User: The surface this binder covers is rich in arginine and lysine, with methionine and tyrosine side chains among them, and it spans strands, helices and loops. It belongs to an ASCH domain-containing protein from Candidatus Magasanikbacteria.

Target: MEKTVMRMMRVKRQYFNAILAGTKPLEVRVGYSNIKGIKKGEHIRLECGRHYGIVEVADVRIYPTFAEMLAHEKAGQIVPDDSARALNILRSIYPKEKEDLGVYVFQFKVIKKATGN

Starting 93-residue minibinder: MESIREIAHKVLFENSDVYELEYMIEKLENAKSEKEYISLLKFWIEQGILFAPLTEKQIKELKKEFSTKEALIELLKEVLKDKKEYDAKVKNQ

In silico complex, binder last:
């Protein structure tokens, strides 16, 4: 079972705090090859600076666009402090060519809160 | 026309706090090889999404402009200085 070098993701401070608090269970990424390789059941080390936590990928859902994704997902689980602007926020982060790689939604379950040095 | 350096500065400023910028500089200073540097930059692009607003053309330009860790450290130090100044102004309001 030696498939398990733990993947890492970096997240912005506000989203790092929300994910580990359980108020942001859905993480949205675009389909770079490393993102496409993330599977249900995988553990991921989430990093923000020298702090990290561990999450499990409880589910992976894929959509062709942010708009289609938001028709099926709860925006408050993606952008808990500003859910009404979720589409605008995602489009401001990612140019259209990045959206065209595919929209990946990772549902996280918090396994371990931990702080680094 | 805005240079890739100016674009990267804005993107790093918007997407990082002071503590993250300090940590990124530390990780780059501790990178022992070109391979480690390349892996770190790839991670920040693909799994850190620091440069998410950049197009693929701009990512290619970024990689050329910051072909060495020292070049990227210099940029990060400039961003860090500006971020500290901004944070100080916001705190005083």
């Amino acid at each position: 079972m030696e498939k398990t070098v733990m993947r890492m993701m970096r997240v912005k401070r506000q989203y790092f705090n929300a994910i580990l608090a359980g108020t942001k269970p859905l993480e949205v990424r675009v389909g770079y090859s490393n993102i496409k390789g993330i599977k249900k059941g995988e553990h991921i080390r989430l990093e923000c600076g020298r702090h990290y936590g561990i999450v499990e990928v409880a589910d992976v859902r894929i959509y062709p666009t942010f708009a289609e994704m938001l028709a099926h997902e709860k925006a408050g689980q993606i952008v808990p402090d500003d859910s009404a602007r979720a589409l605008n926020i995602l489009r401001s982060i990612y140019p259209k060519e990045k959206e065209d790689l595919g929209v990946y939604v990772f549902q996280f379950k918090v396994i371990k809160k931990a702080t680094g040095n | 026309m805005e240079s890739i350096r100016e674009i990267a500065h804005k993107v790093l400023f918007e997407n990082s706090d002071v503590y993250e910028l300090e940590y990124m500089i530390e990780k780059l200073e501790n990178a022992k090889s070109e391979k480690e540097y390349i892996s770190l930059l790839k991670f920040w692009i693909e799994q850190g999404i620091l440069f998410a607003p950049l197009t693929e053309k701009q990512i290619k330009e970024l990689k050329k402009e910051f072909s060495t860790k020292e070049a990227l450290i210099e940029l990060l130090k400039e961003v860090l200085k500006d971020k500290k100044e901004y944070d100080a102004k916001v705190k005083n309001q």

How do they meet?

Reply: Binder helix 2 offers acidic side chains to target R10 and R50, helix 3 lies against target M8 through R10, and the following loop and helix 4 reach target Y94, E97 and K98. All structures and binding changes here are computed, not measured. Each design edits the reference, the best binder so far.

User: Binder loop residue L50 rests against target R10. Would L50I make the complex more or less stable?

Reply: Much less stable, by prediction, with no reliable placement of the binder. Branching closer to the backbone may fit this loop poorly.

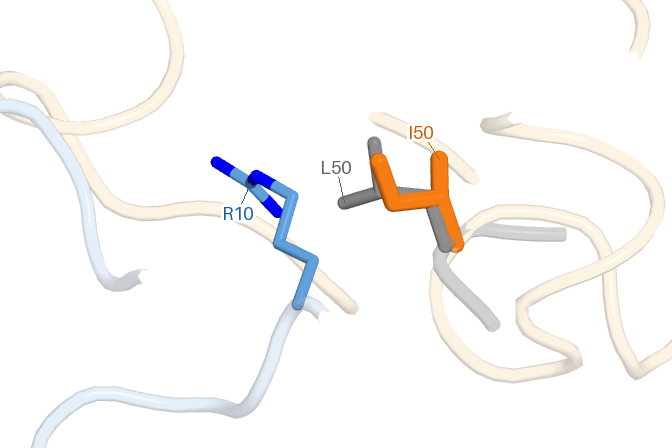
L50I beside target R10, with the old side chain gray, the new one orange and the target blue. In every panel, a dashed line is a polar contact in that particular model; some don't hold up in repeat predictions, and the text doesn't count them.

User: In the binder, A52 contacts target Y94, P53 grazes target I93 and P95, and E56 hydrogen-bonds through its backbone to target E97 while pairing with K98. Is A52S+P53G+E56D a stronger or weaker binder?

Reply: A far weaker one, as modelled. Its position is uncertain, and no single edit can be blamed.

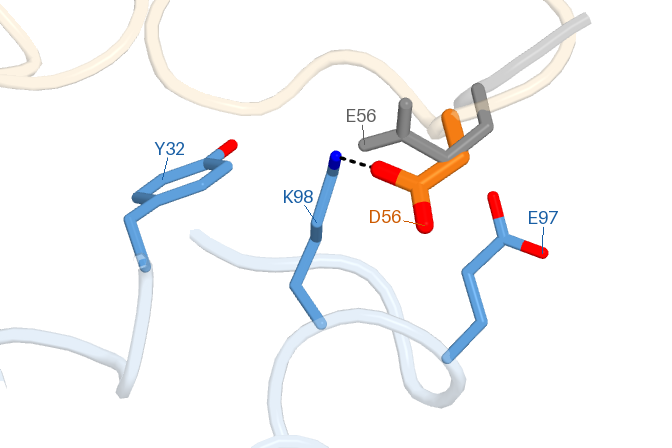
E56D with target Y32, E97 and K98.

User: Binder loop residue I49 leans on target R29. Is I49V+P53G+E56D beneficial, detrimental or neutral?

Reply: Strongly detrimental in the prediction. No dependable arrangement emerges, so contacts cannot explain the loss.

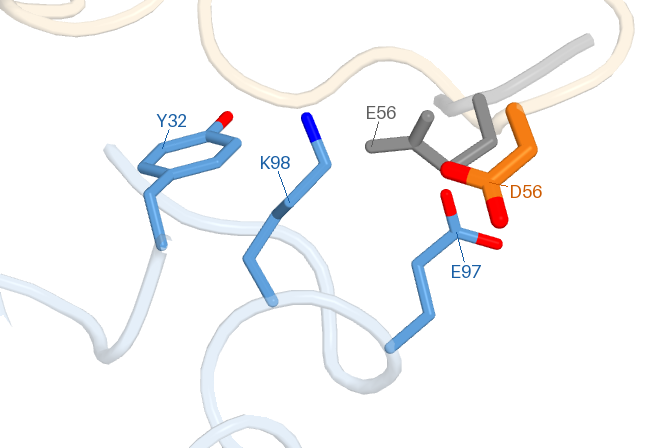
E56D overlaid on the reference pose, with target Y32, E97 and K98.

User: The backbone of binder N15, in helix 1, hydrogen-bonds to target R10. Does N15D+A52V+E56K reduce affinity?

Reply: Yes, predicted affinity falls sharply, and the docking is unclear. Lysine at binder position 56 might repel target K98, though the other edits could matter too.

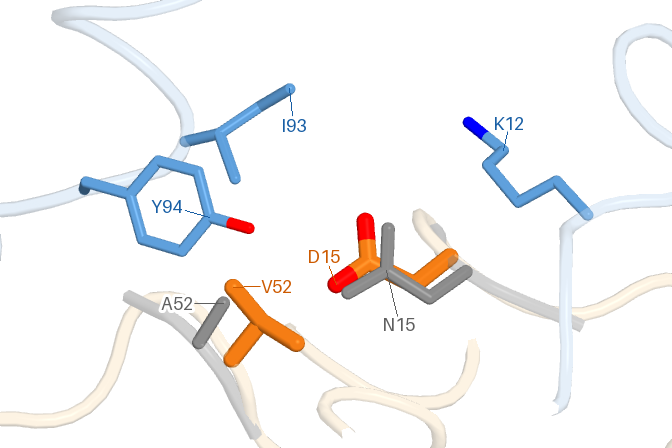
A52V and N15D on the reference pose, with target K12, I93 and Y94.

User: Binder loop residue S16 just brushes target R10. Would the complex be more or less stable with S16Y?

Reply: Far less stable, the model suggests, without a settled binding geometry. There may be too little room for an aromatic ring.

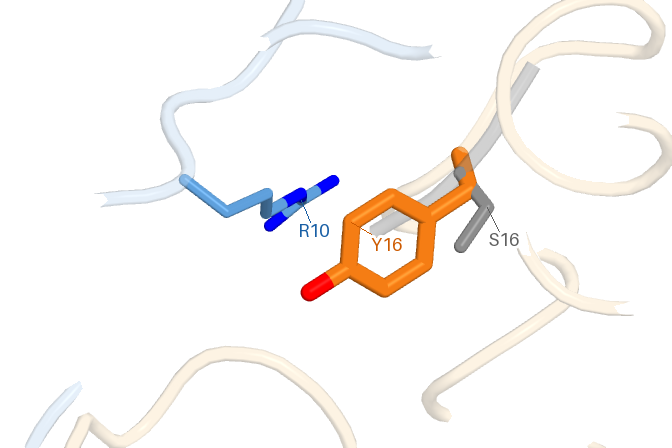
S16Y on the reference pose, beside target R10.

User: Binder D17 and E26 form salt bridges with target R13 and R50 respectively, and the backbone of binder L54 bonds to target K98. Is D17E+E26N+L54N stronger or weaker than the reference?

Reply: Much weaker, by computation, and it cannot be placed reliably. Losing the charge facing target R50 is one possible cause.

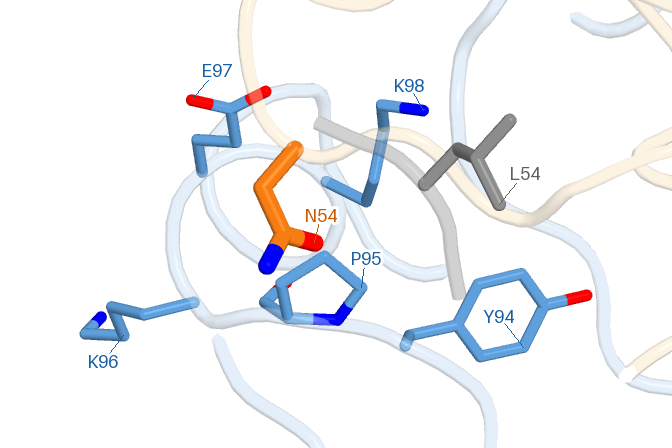
L54N on the reference pose, with target Y94, P95, E97 and K98.

User: Binder I59, in helix 4, makes only glancing contact with target K98. Which label suits I59M: beneficial, detrimental or neutral?

Reply: Detrimental, with a large predicted loss and no clear binding mode. That faint contact does not explain it; perhaps isoleucine supports the binder's own fold.

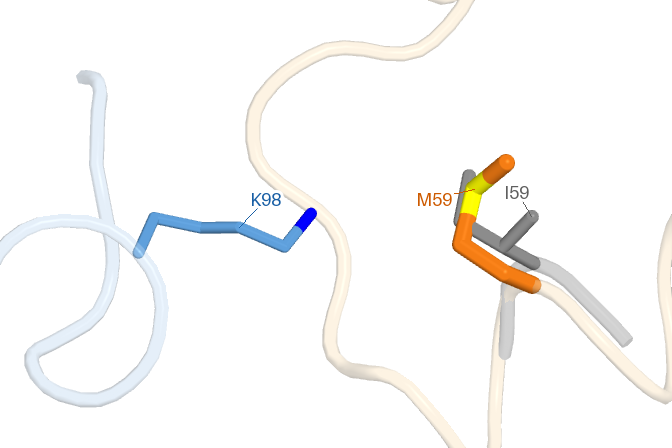
I59M on the reference pose, near target K98.

User: Binder G48, ending helix 3, makes a backbone hydrogen bond to target R10. Does E26L+G48N+E56D lower affinity?

Reply: Yes, computed affinity drops steeply, leaving the interface unresolved. Crowding at the glycine site or losing the salt bridge to target R50 could contribute.

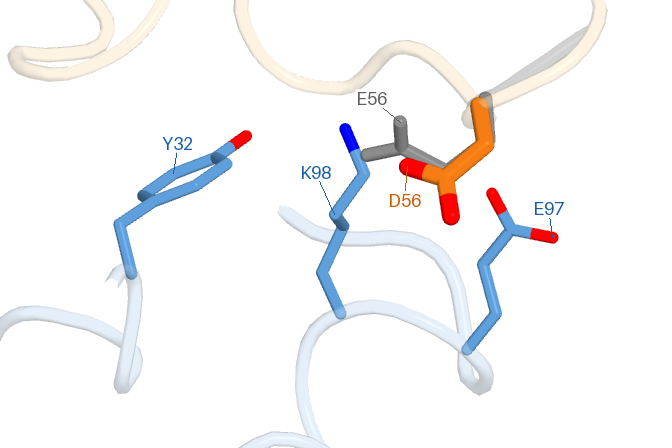
E56D superimposed on the reference pose, near target Y32, E97 and K98.

User: Binder Y19, in helix 2, skims target R13. Would Y19E+A52S+E56D make the complex more or less stable?

Reply: More stable, by prediction, so this design becomes the reference. Binder E19 forms a salt bridge with target R13, lies against G49 and R50, and hydrogen-bonds to the R50 backbone. Binder S52 bonds to the backbone of target I93, while binder D56 keeps the salt bridge to target K98. Binder I49 also gains contact with target Y94, and binder L54 loses its hydrogen bond. An extra acid plausibly suits this basic patch, although three residues change together.

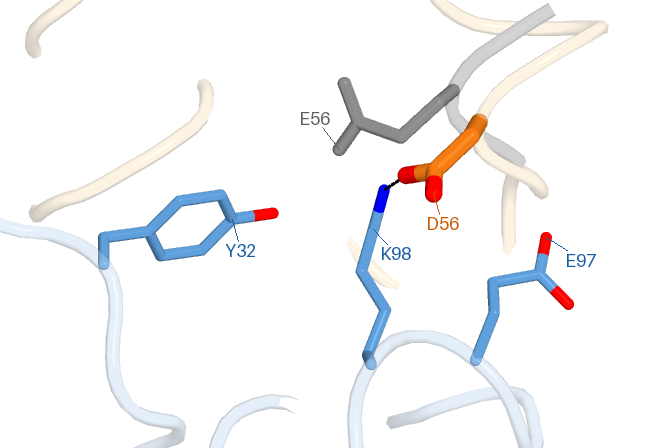
E56D beside target Y32, E97 and K98.

User: Binder E20 pairs with target R10 and touches C48, binder F43 covers target M8, M9 and R10, and binder L54 now grazes target P95 and K98. Is E20K+F43A+L54I stronger or weaker?

Reply: Far weaker in the model, with no trustworthy placement. A positive charge facing arginine and the loss of a broad aromatic contact are both plausible causes.

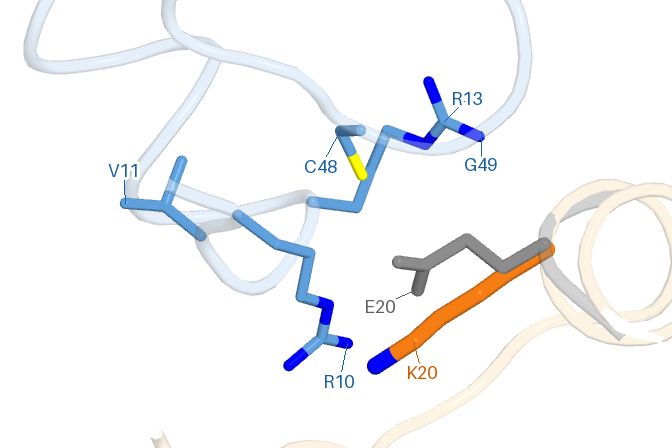
E20K on the reference pose, with target R10, R13, C48 and G49.

User: Binder P53 lightly contacts target S92, I93 and P95. Is P53G alone beneficial, detrimental or neutral?

Reply: Beneficial, as predicted, and it carries forward. Binder G53 makes backbone-to-backbone hydrogen bonds with target S92 and I93, probably helped by glycine's flexibility and the amide hydrogen that proline lacks. Binder E46 and Q47 lose contacts with target N34, and Q47 its bond to target M8.

This design differs from the much weaker A52S+P53G+E56D only by Y19E, so that glutamate appears decisive in this combination.

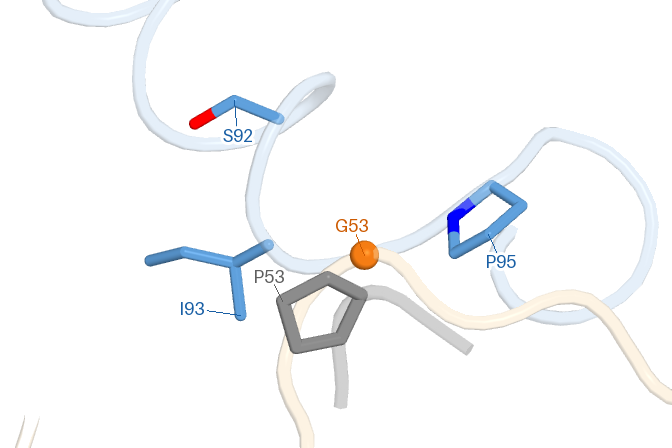
P53G with target S92, I93 and P95.

User: Binder E14 brushes target K12, the backbone of binder Q47 bonds to target R10 and R29, and binder S67 has no lasting target contact. Does E14D+Q47N+S67K reduce affinity?

Reply: Yes, expected affinity decreases greatly. The binder's orientation is uncertain, leaving no contacts to explain why.

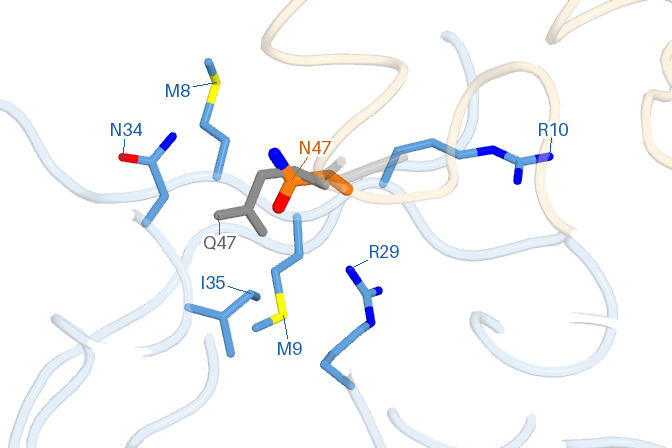
Q47N on the reference pose, with target M8, R10, R29 and N34.

User: Binder E34, in helix 3, makes no consistent contact with the target. Would E34D leave the complex more or less stable?

Reply: About equally stable, by computation, so the reference stays. Binder Q47 regains contact with target N34, but the new aspartate remains off the interface, which probably explains the indifference.

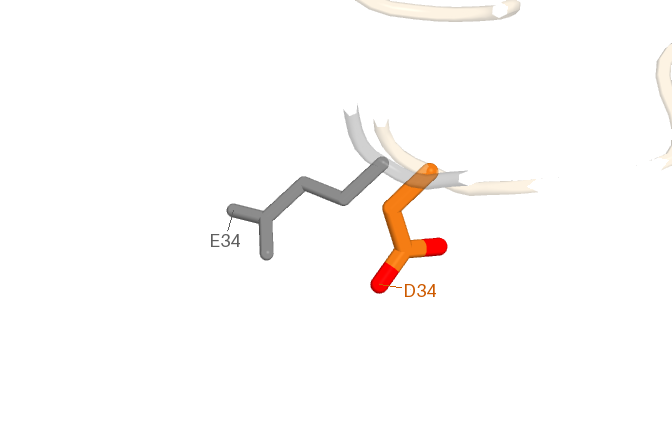
E34D, with no target residue close enough to draw.

User: Binder E14 still grazes target K12, binder Q47 bonds to target R10 and R29, and binder I49 rests on that R29. Is E14H+Q47N+I49V stronger or weaker?

Reply: Stronger, as modelled, and it becomes the reference. Binder N47 keeps the backbone bonds and adds a hydrogen bond to target N34, while binder V49 touches both target R29 and Y94. Binder H14 hardly reaches target K12, and binder E20 loses contact with target C48. The shorter side chains may fit more snugly, but Q47N and I49V each also occur in a design predicted far weaker, so neither earns sole credit.

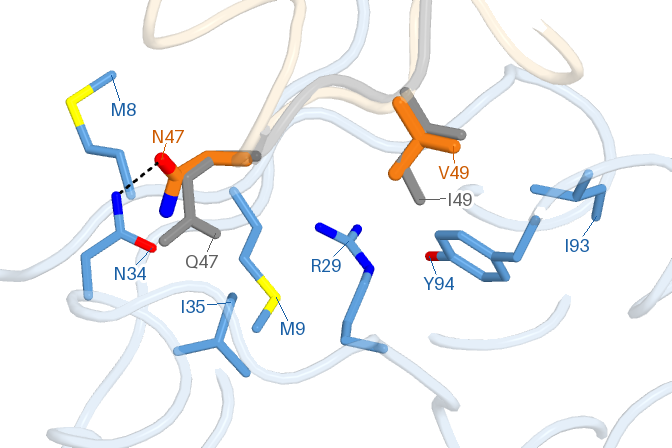
Q47N and I49V with target residues including R29, N34 and Y94.

User: Binder E20 and E26 pair with target R10 and R50 respectively, and binder S52 sits against target I93. Is E20A+E26F+S52T beneficial, detrimental or neutral?

Reply: Severely detrimental by prediction, with no well-defined complex. Removing two acids that face arginines is a likely reason, though the threonine may contribute.

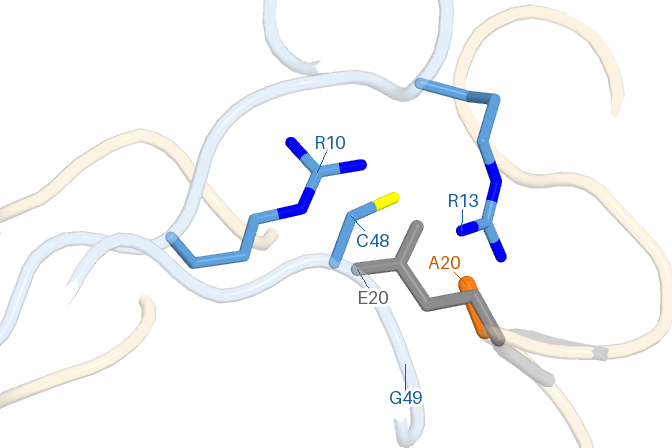
E20A on the reference pose, with target R10, R13, C48 and G49.

User: Binder E46 lies against target Y32, binder N47 bonds to target R10, R29 and N34, and binder L50 now only skims target R10. Does E46G+N47T+L50F reduce affinity?

Reply: Yes, predicted affinity decreases, and the reference stands. Binder G46 loses target Y32, binder T47 trades target N34 for M8 and M9, and binder F50 settles against target R10. Binder V49 gains a backbone bond to target R10 but loses target R29 and Y94. The gains along the strand apparently do not repay these losses.

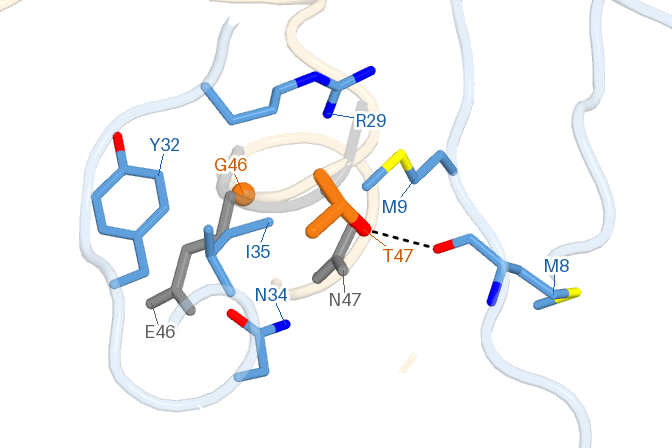
N47T and E46G with target M8, M9, R29, Y32 and N34.

User: Which design is best overall?

Reply: The one carrying E14H+Y19E+Q47N+I49V+A52S+P53G+E56D. It is predicted to bind far better than the start, with a confidently modelled interface.

Its sequence: MESIREIAHKVLFHNSDVEELEYMIEKLENAKSEKEYISLLKFWIENGVLFSGLTDKQIKELKKEFSTKEALIELLKEVLKDKKEYDAKVKNQ

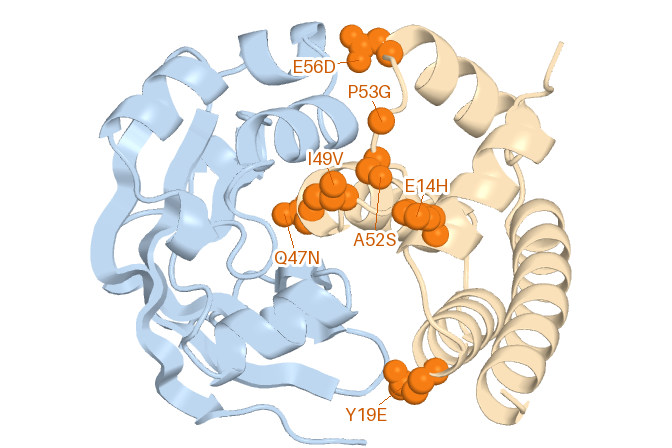
The whole final complex, with the target pale blue, the binder pale orange and side chains that differ from the start as orange spheres.

User: What does this target want from a binder?

Reply: The predictions favor acids facing its basic residues: binder D17 and E19 at target R13, binder E20 at target R10, binder E26 at target R50, and binder D56 at target K98. They favor keeping aromatic binder F43 over target M8 through R10, with binder N47 and G48 supplying backbone hydrogen bonds and binder E46 resting on target Y32. Compact binder residues V49, S52 and G53 suit the surface around target I93 and Y94.

They disfavor the binder edits S16Y, L50I and I59M individually, along with combinations that remove or reverse the interface acids. Edits are best judged in context, since the same substitution can appear in both stronger and weaker predicted binders.